The target is a blue (type 1) copper domain-containing protein from Pseudomonadota: MKTLKPSGTALVAAVLLSTAAWAGAGPSGHGHDEAFSAGEPGDPKKPARIVQVTMGEMDGKMMFMPSRLEVKRGEQVKFVLRNNGELEHEFVLANTAENLKHGEAMKKNPDMEHDDPNAKRLAPKKAVEIVWKFTKTGQFEYACLIPGHRESGMIGTVTVK

The starting design is an 83-residue minibinder: MTIEEFLEGLSDEELERAEEVVELLFANAEELGVPITEEEIRFYFYAAFPGLDPSQIVPEGDAEANRRFLERARAIVERLRRR

In silico complex, binder last:
Amino acid sequence: MKTLKPSGTALVAAVLLSTAAWAGAGPSGHGHDEAFSAGEPGDPKKPARIVQVTMGEMDGKMMFMPSRLEVKRGEQVKFVLRNNGELEHEFVLANTAENLKHGEAMKKNPDMEHDDPNAKRLAPKKAVEIVWKFTKTGQFEYACLIPGHRESGMIGTVTVK
Amino acid sequence: MTIEEFLEGLSDEELERAEEVVELLFANAEELGVPITEEEIRFYFYAAFPGLDPSQIVPEGDAEANRRFLERARAIVERLRRR
Repeated sequence: MKTLKPSGTALVAAVLLSTAAWAGAGPSGHGHDEAFSAGEPGDPKKPARIVQVTMGEMDGKMMFMPSRLEVKRGEQVKFVLRNNGELEHEFVLANTAENLKHGEAMKKNPDMEHDDPNAKRLAPKKAVEIVWKFTKTGQFEYACLIPGHRESGMIGTVTVK
Repeated sequence: MTIEEFLEGLSDEELERAEEVVELLFANAEELGVPITEEEIRFYFYAAFPGLDPSQIVPEGDAEANRRFLERARAIVERLRRR
């Protein structure tokens, strides 16, 4: 009756998720004619600062945690994304204007597929990685563009200096 | 309810989850340079313990008070896990 799950080691499972980073490099014009407002897809074989971003709901508020991030121009970040909530959420990394425009498109076509290197949709309790290189200074955001979520404050900011 | 009372009531499996929360919060502060906020502490405790009302155990405070709260929580978890 002492059938135990492996305990303390499951914690830094976020480290183990880094081995799946390769799937996050899903191709769609990778590194060619695509221009992204927030930079460019990173190289998972190169060093990156690891940043865990957790999505969820507390007291009826949908959130990213952390909700603020500072990055240096040229820095590569491996985002370890976790949806700890009960709702489906998105992580869409772009400038505000693009995310507002994209959000309006999703209201008109909520079934539109997202297969972009700057975006992930996560079912409850799922985790995924995105490796991103921030090549441009400025203010950017990660937002959930499922209709209503960004409007309710589900947004995080990235300042690239 | 105090953080001590909450933690003392946890099973070994739940204490492992509490330790994970505390260590993640310290890692965020050290690696990202983000001040430890009460909202962040409440969010991660709520995520790990959905039946908990985290406002009952996480006081309002500045970043230093929040760090001291987490240091206390870490010490309690370490003590309880050694028993």

The site lies mostly on the target's β-strands. The binder's third helix rests against target Thr54, Gly56, Met58, Met63 and Met65, while its second helix reaches target Val51. All structures and effects on binding described here are computed, not measured.

## Round 1: Gly33Arg

Binder Gly33 sits in a loop, with no steady target contact. Does Gly33Arg leave predicted binding unchanged?

Prediction: No, binding goes down. The variant cannot be placed reliably on the target, so contacts offer no explanation. The starting sequence remains the working design.

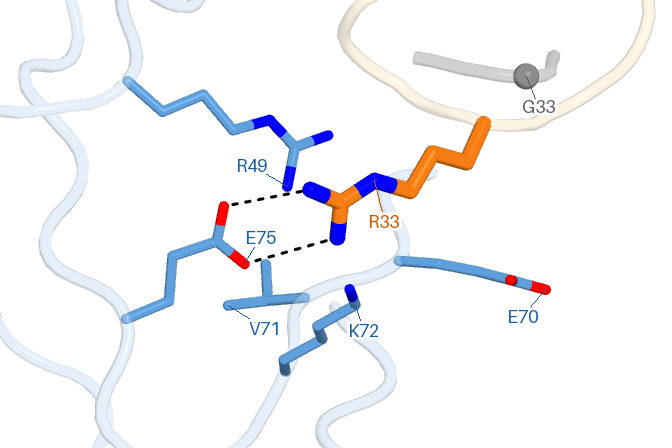
Gly33Arg near target Arg49, Glu70 and Glu75, with the old residue gray, the new one orange and target residues blue. In every panel, a dashed line is a polar contact in that particular model; the discussion ignores those that don't recur across predictions.

## Round 2: Glu19Arg, Arg42Gly, Ala47Leu

In the binder, Glu19 of helix 2 has no lasting target contact, while in helix 3 Arg42 rests on target Met58 and Ala47 grazes target Asn84. Is this variant a stronger or weaker predicted binder than the working design?

Prediction: Much weaker, and it is dropped. No dependable pose emerges. Glycine may cost both packing and helix stability, but the three effects cannot be separated.

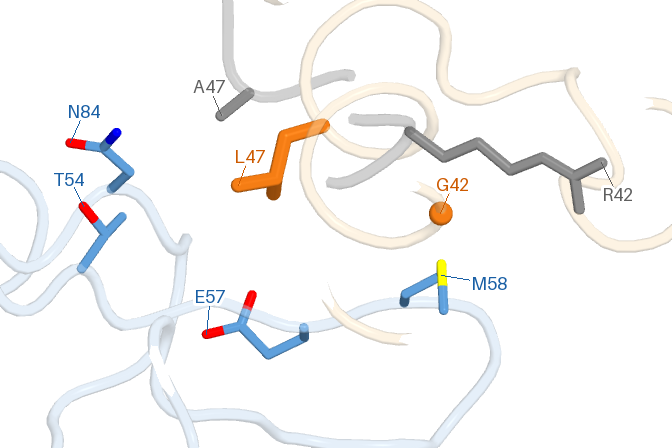
Ala47Leu and Arg42Gly with target Thr54, Glu57, Met58 and Asn84.

## Round 3: Ala27Arg

Binder Ala27, in helix 2, has no regular partner on the target. Is Ala27Arg expected to hurt the interaction?

Prediction: No, it probably stays about the same. Arginine finds no partner either, which likely explains the indifference. The working design stands.

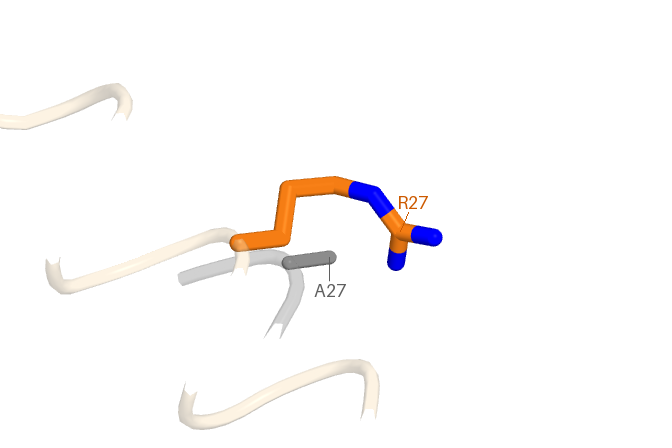
Ala27Arg, with no target residue near enough to draw.

## Round 4: Ala27Arg, Leu32Ala, Ala47Gln

Ala27Arg returns alongside substitutions at binder Leu32, which ends helix 2 against target Val51, and binder Ala47, beside target Asn84. Do the three give better predicted affinity than the working design has?

Prediction: Yes, better affinity, and all are carried forward. The pose shifts. Ala32 meets target Pro66 and forms a backbone-to-backbone hydrogen bond with target Glu70, while binder Val34 and Glu40 gain target Arg68 and Pro66, respectively. Gln47 only brushes the target, and Arg27 remains free. A smaller residue 32 may let the backbones approach, though that substitution is not tested alone.

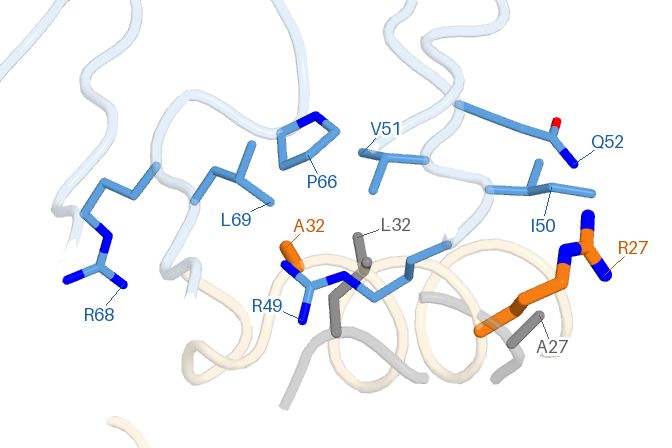
Leu32Ala and Ala27Arg, with target Val51, Pro66, Arg68 and Leu69.

## Round 5: Glu40Lys

Binder Glu40, in helix 3, lies against target Met65 and Pro66. How is Glu40Lys expected to fare compared with the working design?

Prediction: It fares worse and is set aside. The binder adopts a different pose, in which lysine holds no steady target contact. Reversing the charge may disfavor the previous arrangement.

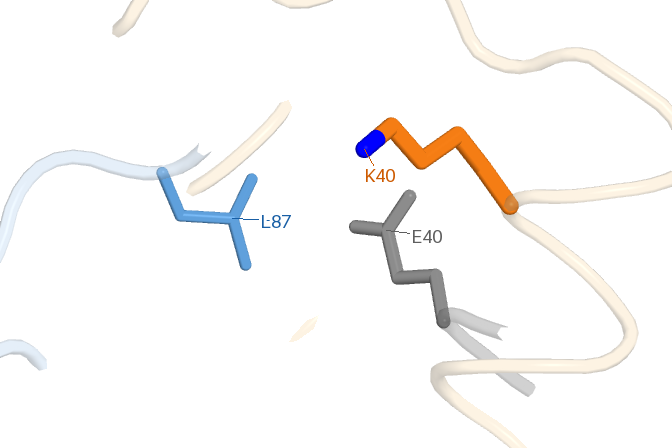
Glu40Lys with target Leu87, the old binder overlaid on the new pose.

## Round 6: Tyr44Met

Binder Tyr44, in helix 3, presses on target Thr54 and Met65, hydrogen bonding to the former and to the latter's backbone. Does Tyr44Met leave modelled binding unchanged?

Prediction: No, binding goes up, and Met44 is kept. It touches both residues without the hydrogen bonds. Binder Leu25 and Asn28 now reach target Met65, and binder Glu39 trades that methionine for a salt bridge with target Lys61, although binder Glu40 loses target Pro66. A slimmer, flexible side chain may let helix 2 settle closer.

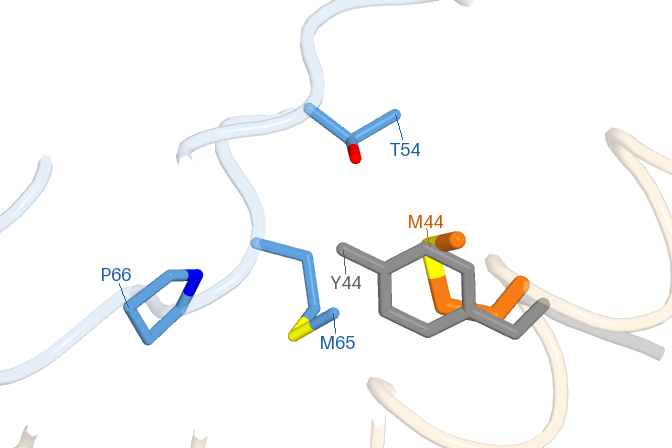
Tyr44Met with target Thr54, Met65 and Pro66.

## Round 7: Gly33Arg

The binder's loop residue Gly33 now skims target Glu70. Is the Gly33Arg variant predicted to be stronger or weaker than this working design?

Prediction: Stronger, and it is retained. Arginine lies against target Arg49 despite their like charges, so the added packing may outweigh the repulsion. The contrast with round 1 suggests that a substitution's value depends on its surroundings.

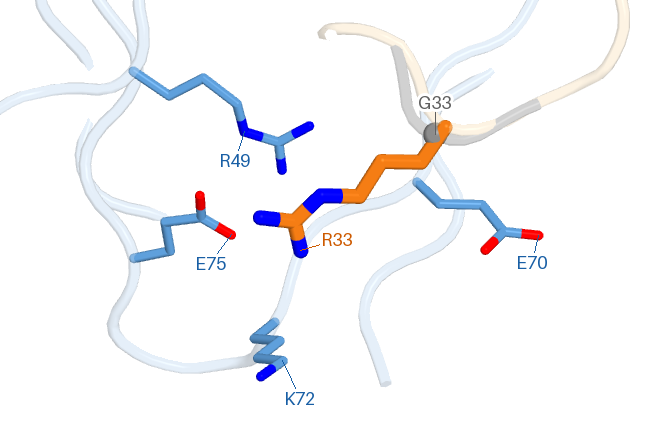
Gly33Arg with target Arg49, Glu70, Lys72 and Glu75.

## Round 8: Arg33Asp

Binder Arg33 puts a positive charge against target Arg49. Is Arg33Asp expected to hurt the interaction?

Prediction: Yes, it likely hurts, so arginine stays. Aspartate loses that packing and sits near target Glu70. It probably exchanges one repulsion for another while covering less surface.

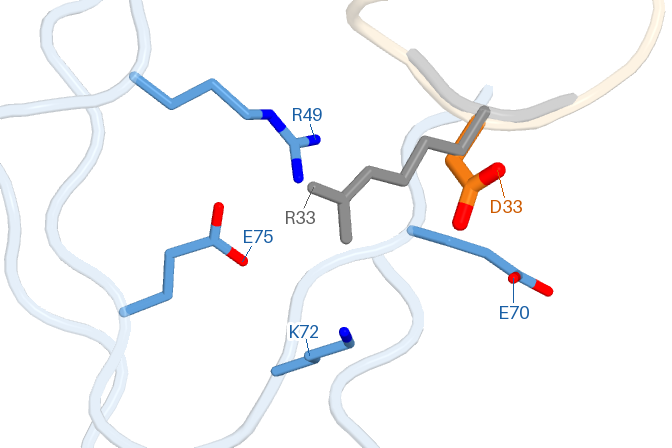
Arg33Asp with target Arg49, Glu70, Lys72 and Glu75.

## Round 9: Phe43Val

From helix 3, binder Phe43 spans target Thr54, Gly56, Met58, Met63 and Met65. Does Phe43Val improve on the working design's predicted affinity?

Prediction: No, affinity is far poorer, and Phe43 stays. Valine reaches only the three methionines, and binder Asn28 loses its contacts with target Gln52 and Met65. The broad ring probably fills space over the target's glycine that valine leaves empty.

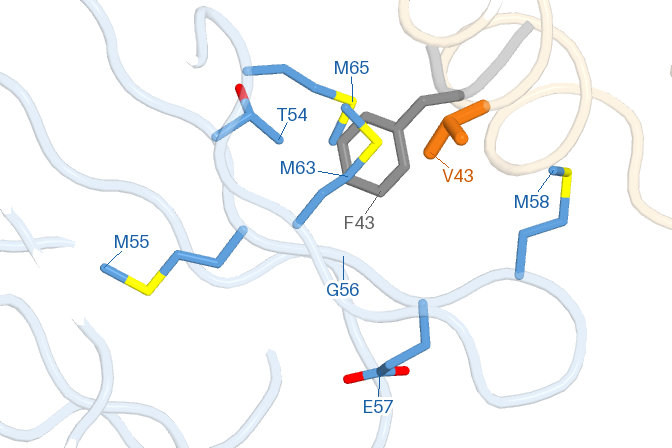
Phe43Val with target Thr54, Gly56, Met58, Met63 and Met65.

## Round 10: Asn28Ala, Ile36Leu, Tyr46His

Binder Asn28, in helix 2, hydrogen bonds to the backbone of target Gln52 and touches target Met65, which the binder's loop residue Ile36 grazes. Binder Tyr46, in helix 3, leans on target Met58. How is this trio expected to fare against the working design?

Prediction: It fares better, and all three are adopted. The hydrogen bond disappears, the other contacts persist, and binder Val34 gains target Leu69. The loop may fit more snugly, but no single substitution can take the credit.

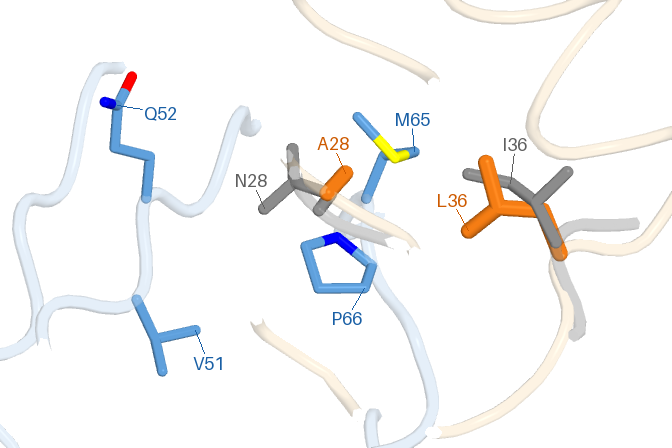
Asn28Ala and Ile36Leu with target Val51, Gln52, Met65 and Pro66.

## Round 11: Leu25Val, Ala32His, Arg33Trp

In the binder's helix 2, Leu25 touches target Met65, and Ala32 meets target Pro66, Leu69 and Glu70. Binder Arg33, still against target Arg49, now forms a salt bridge with target Glu75. Do these substitutions leave computed binding unchanged?

Prediction: No, binding falls sharply, and none is kept. In a shifted pose, Val25 retains its contact, His32 touches target Val51 and Leu69 without the backbone hydrogen bond, and Trp33 meets target Lys72. Binder Glu31 loses target Ile50, Val51 and Gln52. Crowding at position 32 is one possible cause.

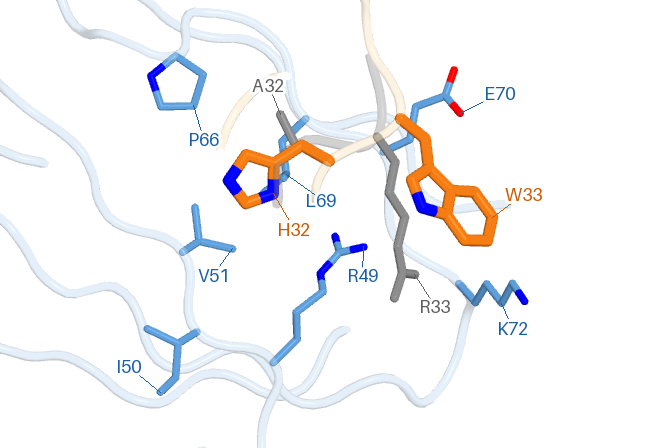
Ala32His and Arg33Trp with target Arg49, Val51, Leu69 and Lys72.

## Round 12: Leu25Lys

Binder Leu25 makes a nonpolar contact with target Met65. Is the Leu25Lys variant a stronger or weaker predicted binder than the working design?

Prediction: Much weaker, so leucine remains. Lysine makes no lasting target contact, and binder Phe43 and Met44 both lose target Thr54. A charge beside this hydrophobic cluster probably unsettles it.

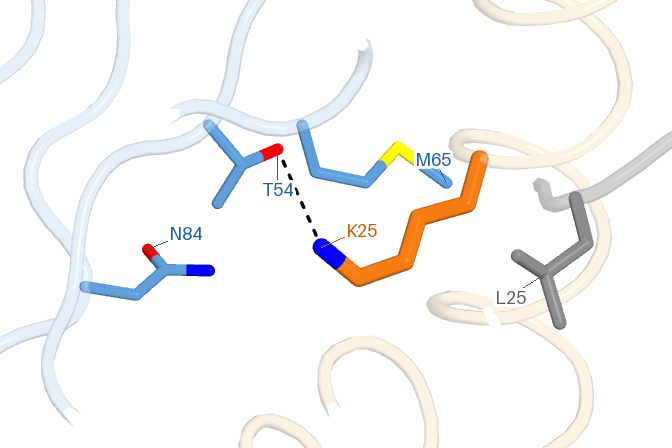
Leu25Lys with target Thr54, Met65 and Asn84.

## Round 13: Arg33Trp

Binder Arg33 lies along target Arg49 and pairs with target Glu75. Is Arg33Trp alone expected to hurt the interaction?

Prediction: No, it probably stays about the same, and the working design keeps arginine. Tryptophan covers target Arg49, Glu70 and Lys72, perhaps making up for the salt bridge. This suggests that round 11's decline involves the other substitutions.

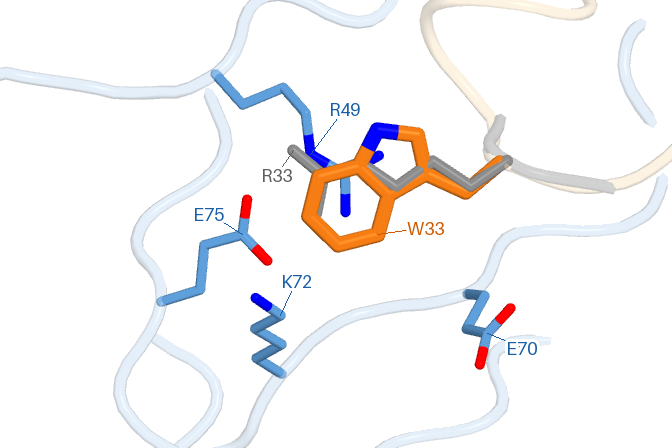
Arg33Trp with target Arg49, Glu70, Lys72 and Glu75.

## Round 14: Ala32Asp

Binder Ala32 nestles against target Pro66 and Leu69, its backbone hydrogen bonded to that of target Glu70. Does Ala32Asp give better predicted affinity than the working design has?

Prediction: No, far poorer affinity, and it is discarded. Aspartate keeps target Leu69 and gains a salt bridge with target Arg49, but loses the proline contact and backbone bond. Binder Ala28 and Glu31 also lose packing. The charge pair apparently cannot replace a close fit.

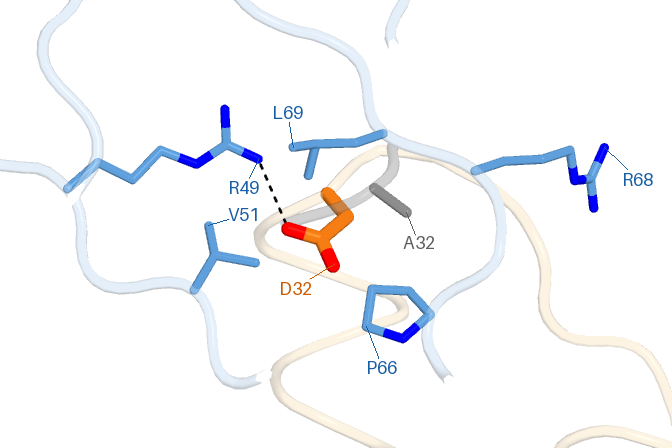
Ala32Asp with target Arg49, Pro66 and Leu69, the old binder overlaid on the new pose.

## Round 15: Leu36Trp, Met44Leu, Gln47Asn

In the binder, Leu36 brushes target Met65, Met44 rests on target Thr54 and Met65, and Gln47 now hydrogen bonds to the backbone of target Glu57. How is this variant expected to fare against the working design?

Prediction: It fares worse and is not kept. Trp36 only skims target Met65 and Arg68, Leu44 keeps both partners, and Asn47 bonds to target Asn84 instead. Binder Val34 loses target Leu69. That loss or the switched bond may matter, but the causes are not separated.

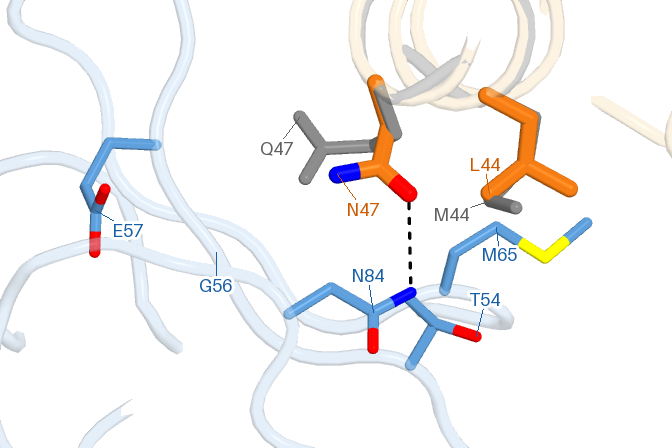
Met44Leu and Gln47Asn with target Thr54, Glu57, Met65 and Asn84.

## What the predictions favor

The best design comes from round 10 and is predicted to bind far better than the start: MTIEEFLEGLSDEELERAEEVVELLFRAAEEARVPLTEEEIRFMFHQAFPGLDPSQIVPEGDAEANRRFLERARAIVERLRRR

It carries Ala27Arg, Asn28Ala, Leu32Ala, Gly33Arg, Ile36Leu, Tyr44Met, Tyr46His and Ala47Gln.

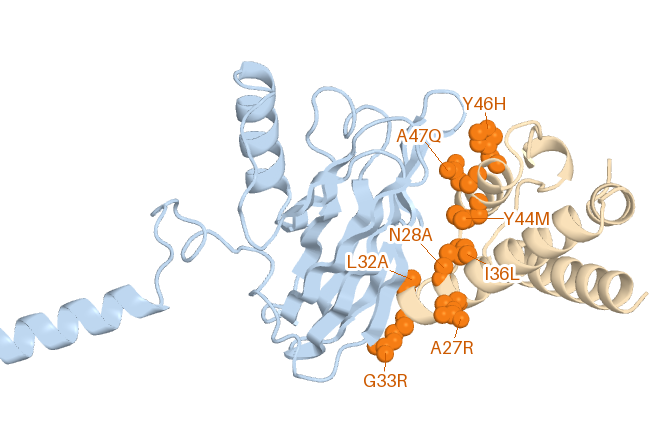
The final complex, with the target pale blue, the binder pale orange and side chains that differ from the start as orange spheres.

The predictions favor nonpolar cover for the target's methionine patch, with a broad aromatic ring at binder position 43, flexible methionine at 44 and leucine at 25. Beside it, they favor small Ala32, whose backbone pairs with target Glu70, and a large residue at binder position 33, either arginine or tryptophan, once the rest of the interface is in place. Polar contacts line the rim, where binder Glu39, Glu40 and Gln47 meet target Lys61, Ser67 and the Glu57 backbone, respectively.

On the binder, the predictions argue against shrinking position 43 to valine, placing lysine at 25 or 40, and placing aspartate at 32 or 33.